A nanobody against a helical surface of a Cysteiniphilum antidote protein

The surface covered by the binder lay on helices in the N-terminal part of the addiction module antidote protein from Cysteiniphilum, where acidic side chains mingled with nonpolar and aromatic ones. All structures and effects on binding came from a predictive model's assessment of the interface, and none was measured.

Target sequence: MNKNIEQNTTDYHAHLIQSLHDKEEAVAYLEVALEEYENDGDSQAFMLALKNIVEAQGGVGSLSKKTGLDRAHLYRVLSSKGNPRFITLGNILKALGFKLSVNSV

Starting nanobody (VHH): QVQLQESGGGLVQAGDSLRLSCAASGRTSSIFAVGWFRQAPGKEREFVAGIYWSGGRTHYADFVKGRFTISRDNVKNTVYLQMNSLKPEDTAVYYCAAKLLPDRLDNEEAYDYWGQGTQVTVSS

Predicted structure:
């Protein structure tokens, strides 16, 4: 996963968001972000990746309707300094159409 | 920089199997996905199969119809294309390619690094 995203293309963020409309790309992107988190403990980078997926998959407004969580709460949770409870993270992932799974190391 | 080297091509008979390898070196941690493409003489290069570097999810072109399987060996940083039930129309130069950023697996233009290709020839 290339964390130096600002230097790769002339409109990297917009291109990233467009690519993440594809569910398989979004899953792969989140899997990379989770693997990087497992290696370095950088929760801020993980929450940024999740925010990008939410933006691509209909935004906070759509997520609010699907989860029943208010928009202000979701903005705080999805910030780089967000620290959602596990149940909140699970509800967000389910609303995005993702399933949690675990593998042994 | 990422370098890719294909191997495993050759001449086989229709119905045979062949396994292609794509060895990745350099900054392999930067890879988002690897794809296999093929080009027959006088034809456009076409997507065959792709695999995400993390998580290992795969995607196949419709013509594959379950005959080919893409996989990755994390230890060796090598991607494989197992080709079964080969047909004469599978004859082509096969290229592996790597992309560093999200985009559709079958979007050839998203791939920044390409191997030199390996020839597969399937005789009747």
């Amino acid at each position: 996963m290339n964390k130096n995203i600002e230097q790769n293309t002339t409109d990297y963020h917009a291109h990233l968001i467009q690519s993440l409309h594809d569910k398989e790309e979004a899953v792969a992107y989140l899997e990379v972000a989770l693997e990087e988190y497992e290696n370095d403990g950088d929760s801020q980078a993980f929450m940024l990746a999740l925010k990008n997926i939410v933006e691509a998959q209909g935004g906070v407004g759509s997520l609010s309707k699907k989860t029943g969580l208010d928009r202000a709460h979701l903005y705080r949770v999805l910030s780089s300094k967000g620290n959602p409870r596990f149940i909140t993270l699970g509800n967000i992932l389910k609303a995005l159409g993702f399933k949690l799974s675990v593998n042994s190391v | 920089q990422v370098q890719l080297q294909e191997s495993g091509g050759g001449l086989v008979q229709a119905g045979d199997s062949l396994r292609l390898s794509c060895a990745a070196s350099g900054r392999t941690s930067s890879i988002f996905a690897v794809g296999w493409f093929r080009q027959a003489p006088g034809k456009e290069r076409e997507f065959v199969a792709g695999i995400y570097w993390s998580g290992g999810r795969t995607h196949y072109a419709d013509f594959v119809k379950g005959r080919f399987t893409i996989s990755r060996d994390n230890v060796k940083n090598t991607v494989y294309l197992q080709m079964n039930s080969l047909k004469p129309e599978d004859t082509a130069v096969y290229y592996c390619a790597a992309k560093l950023l999200p985009d559709r697996l079958d979007n050839e233009e998203a791939y920044d690094y390409w191997g030199q290709g390996t020839q597969v020839t399937v005789s009747s």

Residues were numbered sequentially along each chain, without an antibody numbering scheme. Every substitution was made in the binder, and each candidate was built on and compared with the working design, the best so far. The starting nanobody, which first held that role, could not be placed reliably on the target.

1. D103S, which replaced a CDR3 carboxylate with a small hydroxyl group, scored below the working design. Neither version had a dependable placement, so no contact could account for the drop.

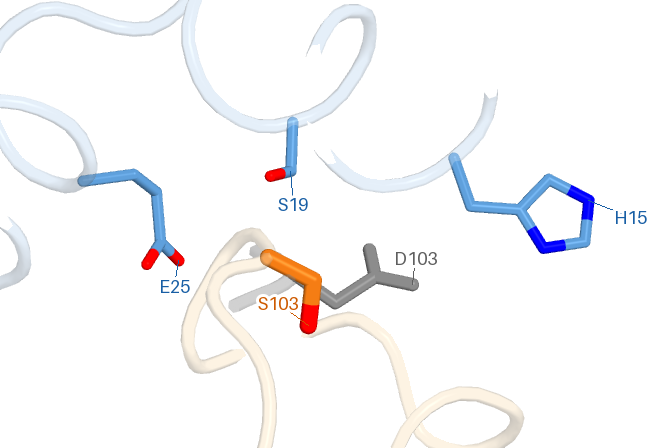
D103S near target His15, Ser19 and Glu25, with the old side chain gray, the new one orange and target residues blue. Here and below, any dashes link polar atoms that lie close in one sampled model; the text follows the consensus of the predictions, so the two can differ.

2. With S29W in CDR1, predicted binding was essentially unchanged. The large indole left the binder's position uncertain, and serine was retained.

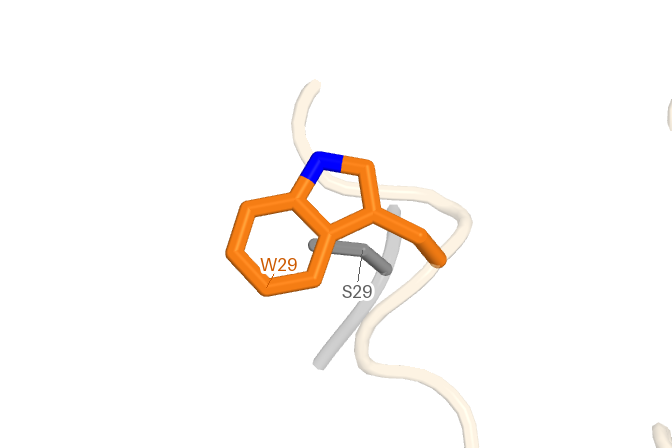
S29W, with no target residue close enough to be drawn.

3. R57W exchanged a positive charge in CDR2 for an aromatic ring and was predicted to bind more weakly. Losing a cation might be unfavorable near an acidic surface, but there was no trustworthy interface in which to check this.

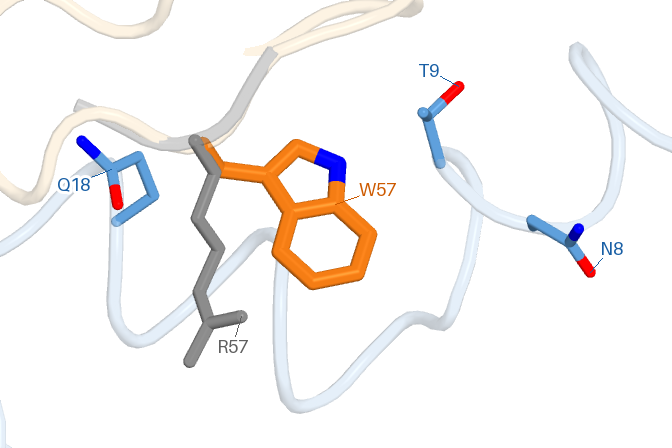
R57W with target Asn8, Thr9 and Gln18, the old binder laid onto the new pose.

4. Y52L, an aromatic-to-aliphatic change in CDR2, scored below the working design. The binding geometry remained unresolved and offered no explanation.

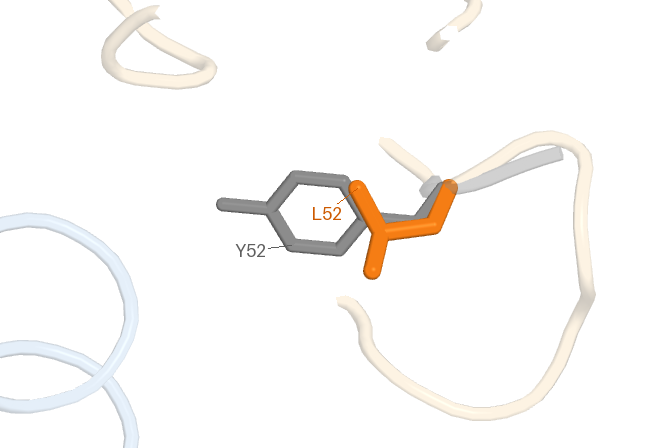
Y52L, the old binder laid onto the new pose, with no target residue near enough to be drawn.

5. D103P introduced a rigid residue into CDR3 and weakened predicted binding. As with serine at this position, the model settled on no clear arrangement.

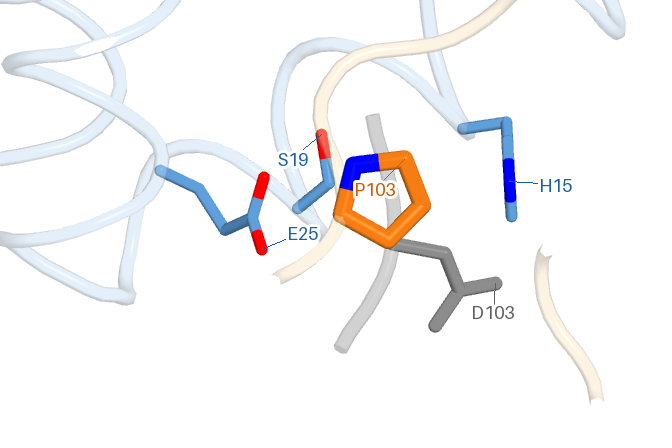
D103P beside target His15, Ser19 and Glu25.

6. L101F enlarged a nonpolar CDR3 side chain, and the candidate scored lower. Its placement was too doubtful to show why.

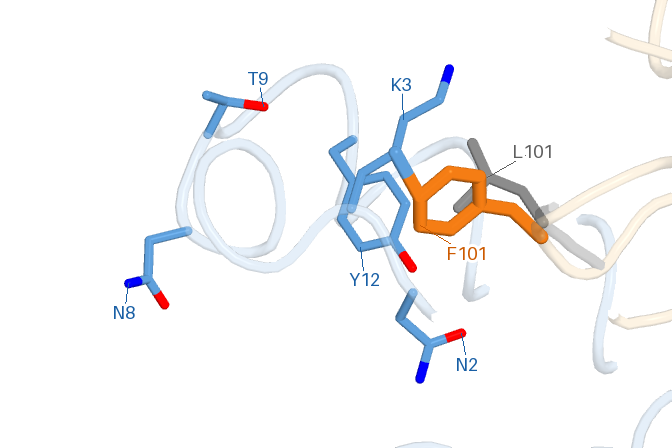
L101F with target Asn2, Lys3, Asn8, Thr9 and Tyr12.

7. G55D in CDR2 was predicted to bind more weakly. It added negative charge and reduced backbone freedom, but without a defined interface neither could be identified as the cause.

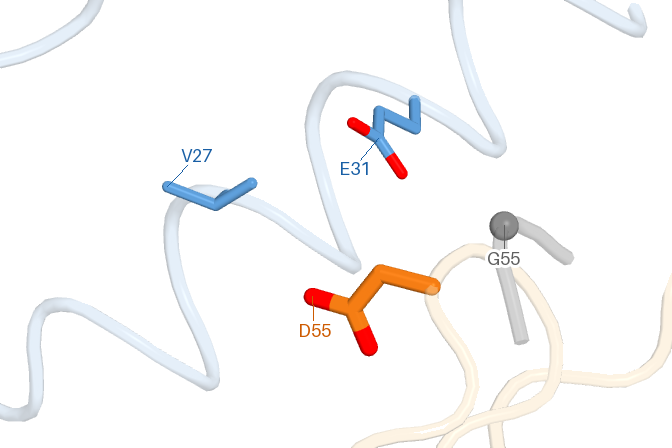
G55D near target Val27 and Glu31.

8. F32L in CDR1 scored far above the starting nanobody and became the working design. The binder now adopted a well-defined position, with its Leu32 resting against target Ala28, Tyr29 and Val32. The smaller, branched side chain probably fitted this nonpolar patch where a rigid phenyl ring could not, allowing the neighboring loops to settle too.

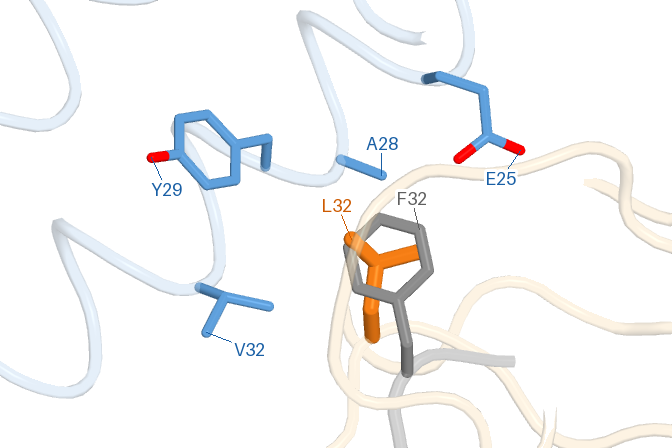
F32L against target Glu25, Ala28, Tyr29 and Val32.

9. Y52Q in CDR2 was predicted to bind far more weakly. Binder Tyr52 had lain against target Glu24, Glu25 and Ala28 and formed a hydrogen bond with Glu25, whereas the glutamine candidate had no reliable placement. Glutamine can also donate hydrogen bonds, so the ring's shape and reach were probably important.

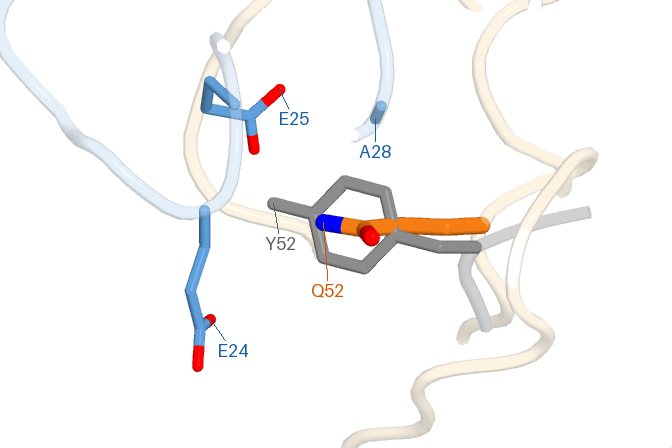
Y52Q beside target Glu24, Glu25 and Ala28.

10. P102T in CDR3 fell far below the working design. Binder Pro102 had nestled against target Leu16, Leu20 and Tyr29, with its backbone hydrogen-bonded to Ser19. With threonine the binding geometry became uncertain, suggesting that the site favored a compact nonpolar ring that also stiffened the loop.

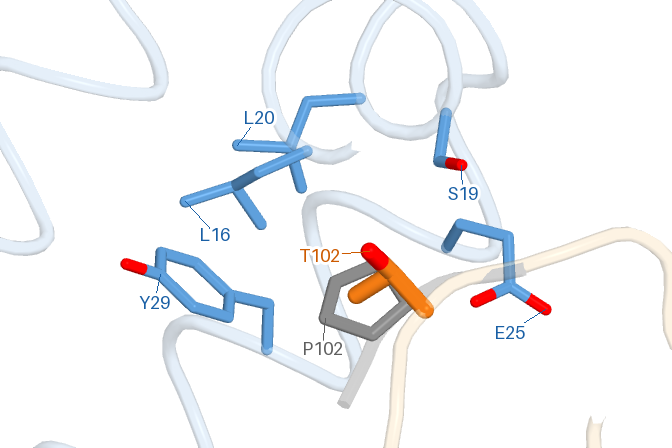
P102T among target Leu16, Ser19, Leu20, Glu25 and Tyr29.

11. K99A and P102R, made together in CDR3, greatly weakened predicted binding. The first removed a salt bridge to target Glu25, and the second put a long, charged side chain where proline had met the nonpolar patch. Either could have caused the loss of a clear placement.

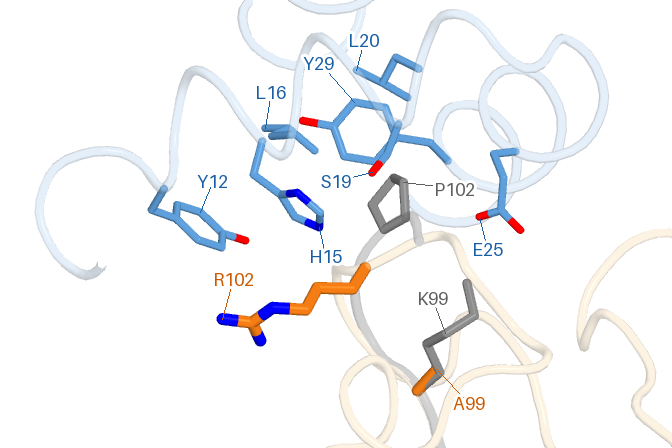
P102R and K99A, laid onto the earlier design's pose, with target Tyr12, His15, Leu16, Ser19, Leu20, Glu25 and Tyr29.

12. The pairing of S30A in CDR1 with Y52L in CDR2 scored far lower. Alanine lacked the hydroxyl through which binder Ser30 could bond to target Glu36, and leucine lacked both the ring and the hydroxyl of Tyr52. The complex was no longer well defined. Other results at position 52 made leucine a plausible cause, but the two effects were not separated.

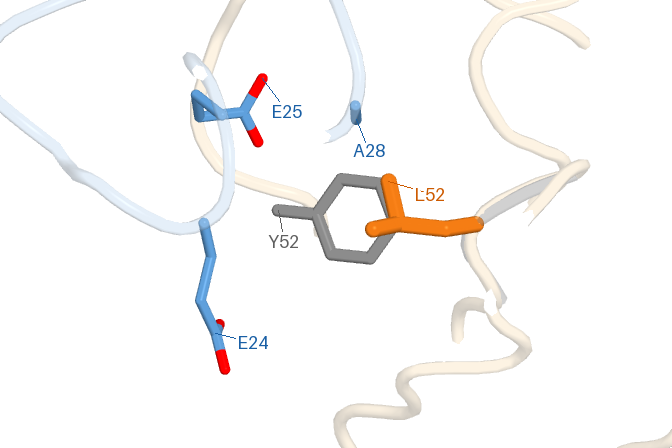
Y52L, laid onto the earlier design's pose, with target Glu24, Glu25 and Ala28.

13. D103P, now tested on the design carrying Leu32, was predicted to bind much more weakly. Binder Asp103 had hydrogen-bonded to target His15 and, through a backbone bond, to Glu25. Proline has neither a polar side chain nor an amide hydrogen, which may explain why the binder lost its defined position.

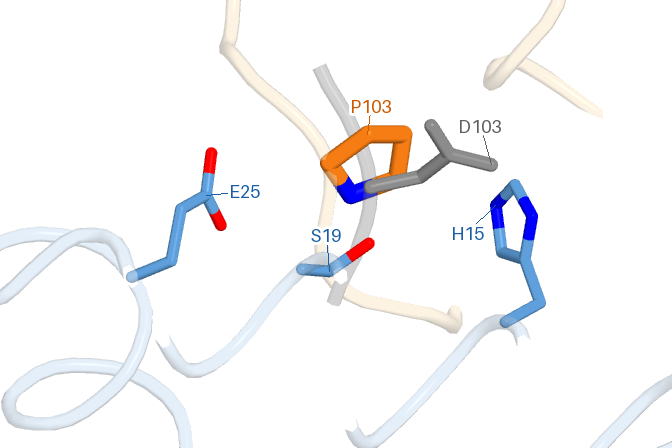
D103P next to target His15, Ser19 and Glu25.

14. Y52F removed only the hydroxyl from the CDR2 tyrosine and scored below the working design. The ring still lay against target Glu24, Glu25 and Ala28, but the hydrogen bond to Glu25 was gone. This drop was milder than with glutamine, suggesting that the ring held the binder in place while the hydroxyl added a useful bond.

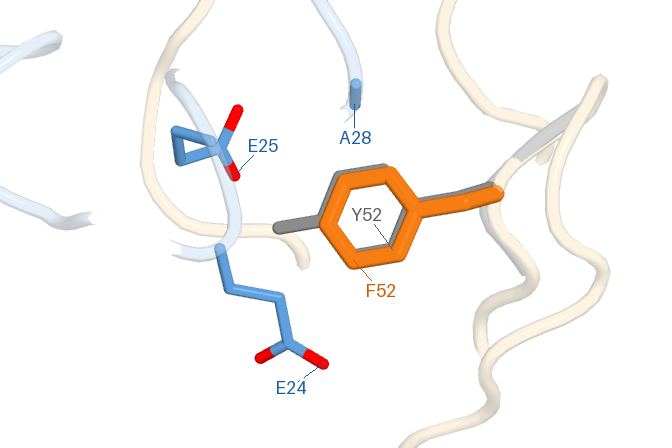
Y52F against target Glu24, Glu25 and Ala28.

15. L105F and D112A, both in CDR3, together scored above the working design and were carried forward. Residue 105 only grazed target Glu25 before and after, and residue 112 made no persistent contact in either form.

The contacts changed elsewhere. Binder Arg27 gained a salt bridge to target Glu36, Ser29 took over from Ser30 in hydrogen bonding to that glutamate, and Arg57 moved its salt bridge from target Glu31 to Glu24. A shift in the loops or the removal of a negative charge may have helped, but neither substitution could be credited alone.

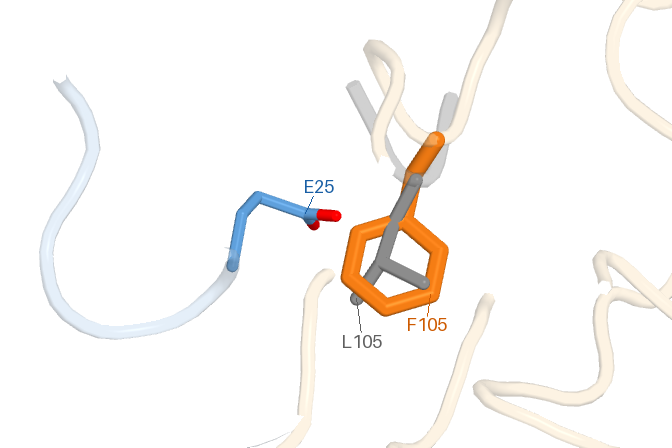
L105F near target Glu25.

16. P102L in CDR3 was predicted to bind far more weakly. The proline had fitted against target Leu16, Ser19, Leu20 and Tyr29 and kept its backbone bond to Ser19, while leucine left the binder without a dependable position. Nonpolar character was apparently insufficient, and proline's shape or backbone constraint best explained the results with threonine, arginine and leucine.

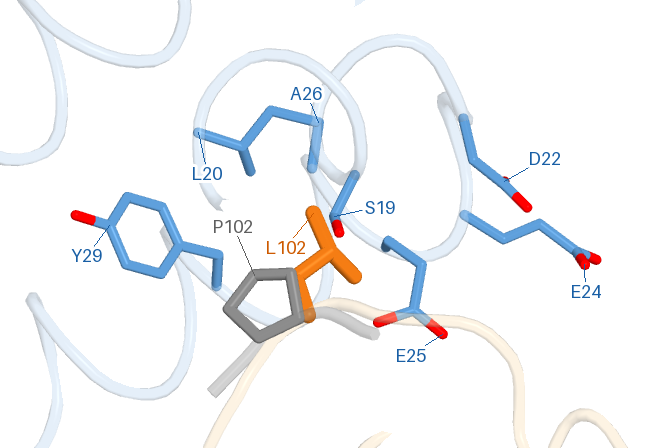
P102L, laid onto the earlier design's pose, with target Ser19, Leu20, Asp22, Glu24, Glu25, Ala26 and Tyr29.

17. With S54R in CDR2, the candidate was predicted to bind more tightly and became the working design. Serine had reached only target Glu31, whereas arginine extended along Glu31, Val32 and Glu35 and formed a salt bridge with Glu35. Its long aliphatic stem and positive tip appeared well suited to a helix face bearing both nonpolar and acidic groups.

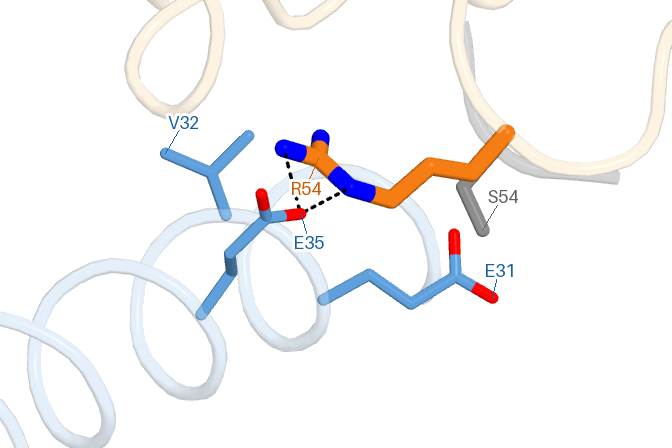
S54R alongside target Glu31, Val32 and Glu35.

18. F105M and N107G in CDR3 scored about level with the working design and were not adopted. The marginal contacts of binder Phe105 with target Glu25 and of Asn107 with His15 disappeared. Elsewhere, binder His59 gained a hydrogen bond to Glu24, and Pro102 no longer rested on Glu25. Both substituted positions seemed peripheral, although offsetting effects could not be excluded.

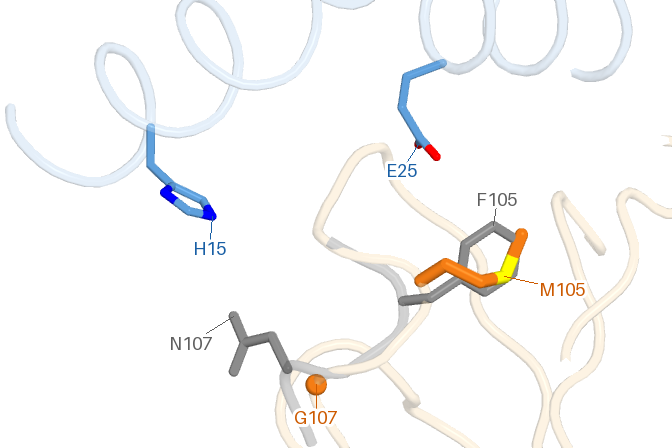
F105M and N107G with target His15 and Glu25.

The best design overall was candidate 17, carrying F32L, S54R, L105F and D112A. It scored far above the starting nanobody, and its interface was modelled with confidence.

Final sequence: QVQLQESGGGLVQAGDSLRLSCAASGRTSSILAVGWFRQAPGKEREFVAGIYWRGGRTHYADFVKGRFTISRDNVKNTVYLQMNSLKPEDTAVYYCAAKLLPDRFDNEEAYAYWGQGTQVTVSS

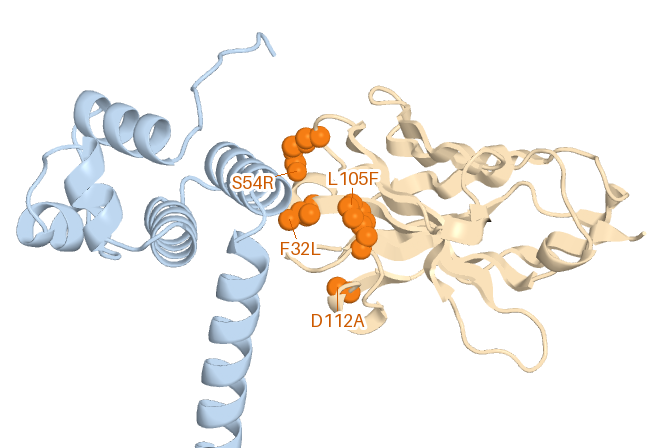
The whole final complex, with the target pale blue, the binder pale orange and side chains that differ from the start shown as orange spheres.

The predictions favored a closely fitted nonpolar center. Leucine at binder position 32 suited target Ala28, Tyr29 and Val32, while proline at 102 suited Leu16, Leu20 and Tyr29 and made a backbone bond to Ser19. Beside it, binder Leu101 lay against target Tyr12, and Asp103 hydrogen-bonded to His15 and Glu25. Position 52 favored tyrosine, with a ring to cover target Glu24, Glu25 and Ala28 and a hydroxyl to bond with Glu25.

Around this center, the models favored cations and hydrogen-bond donors facing the target's glutamates. Binder Arg27 paired with Glu36, Arg54 with Glu35, Arg57 with Glu24 and Lys99 with Glu25, while Ser29 bonded to Glu36 and Asn39. Among these positions, only 54 was tested alone within a well-defined interface. The predictions argued against phenylalanine at 32, against replacing Pro102 or Asp103, and against removing either the ring or the hydroxyl of Tyr52.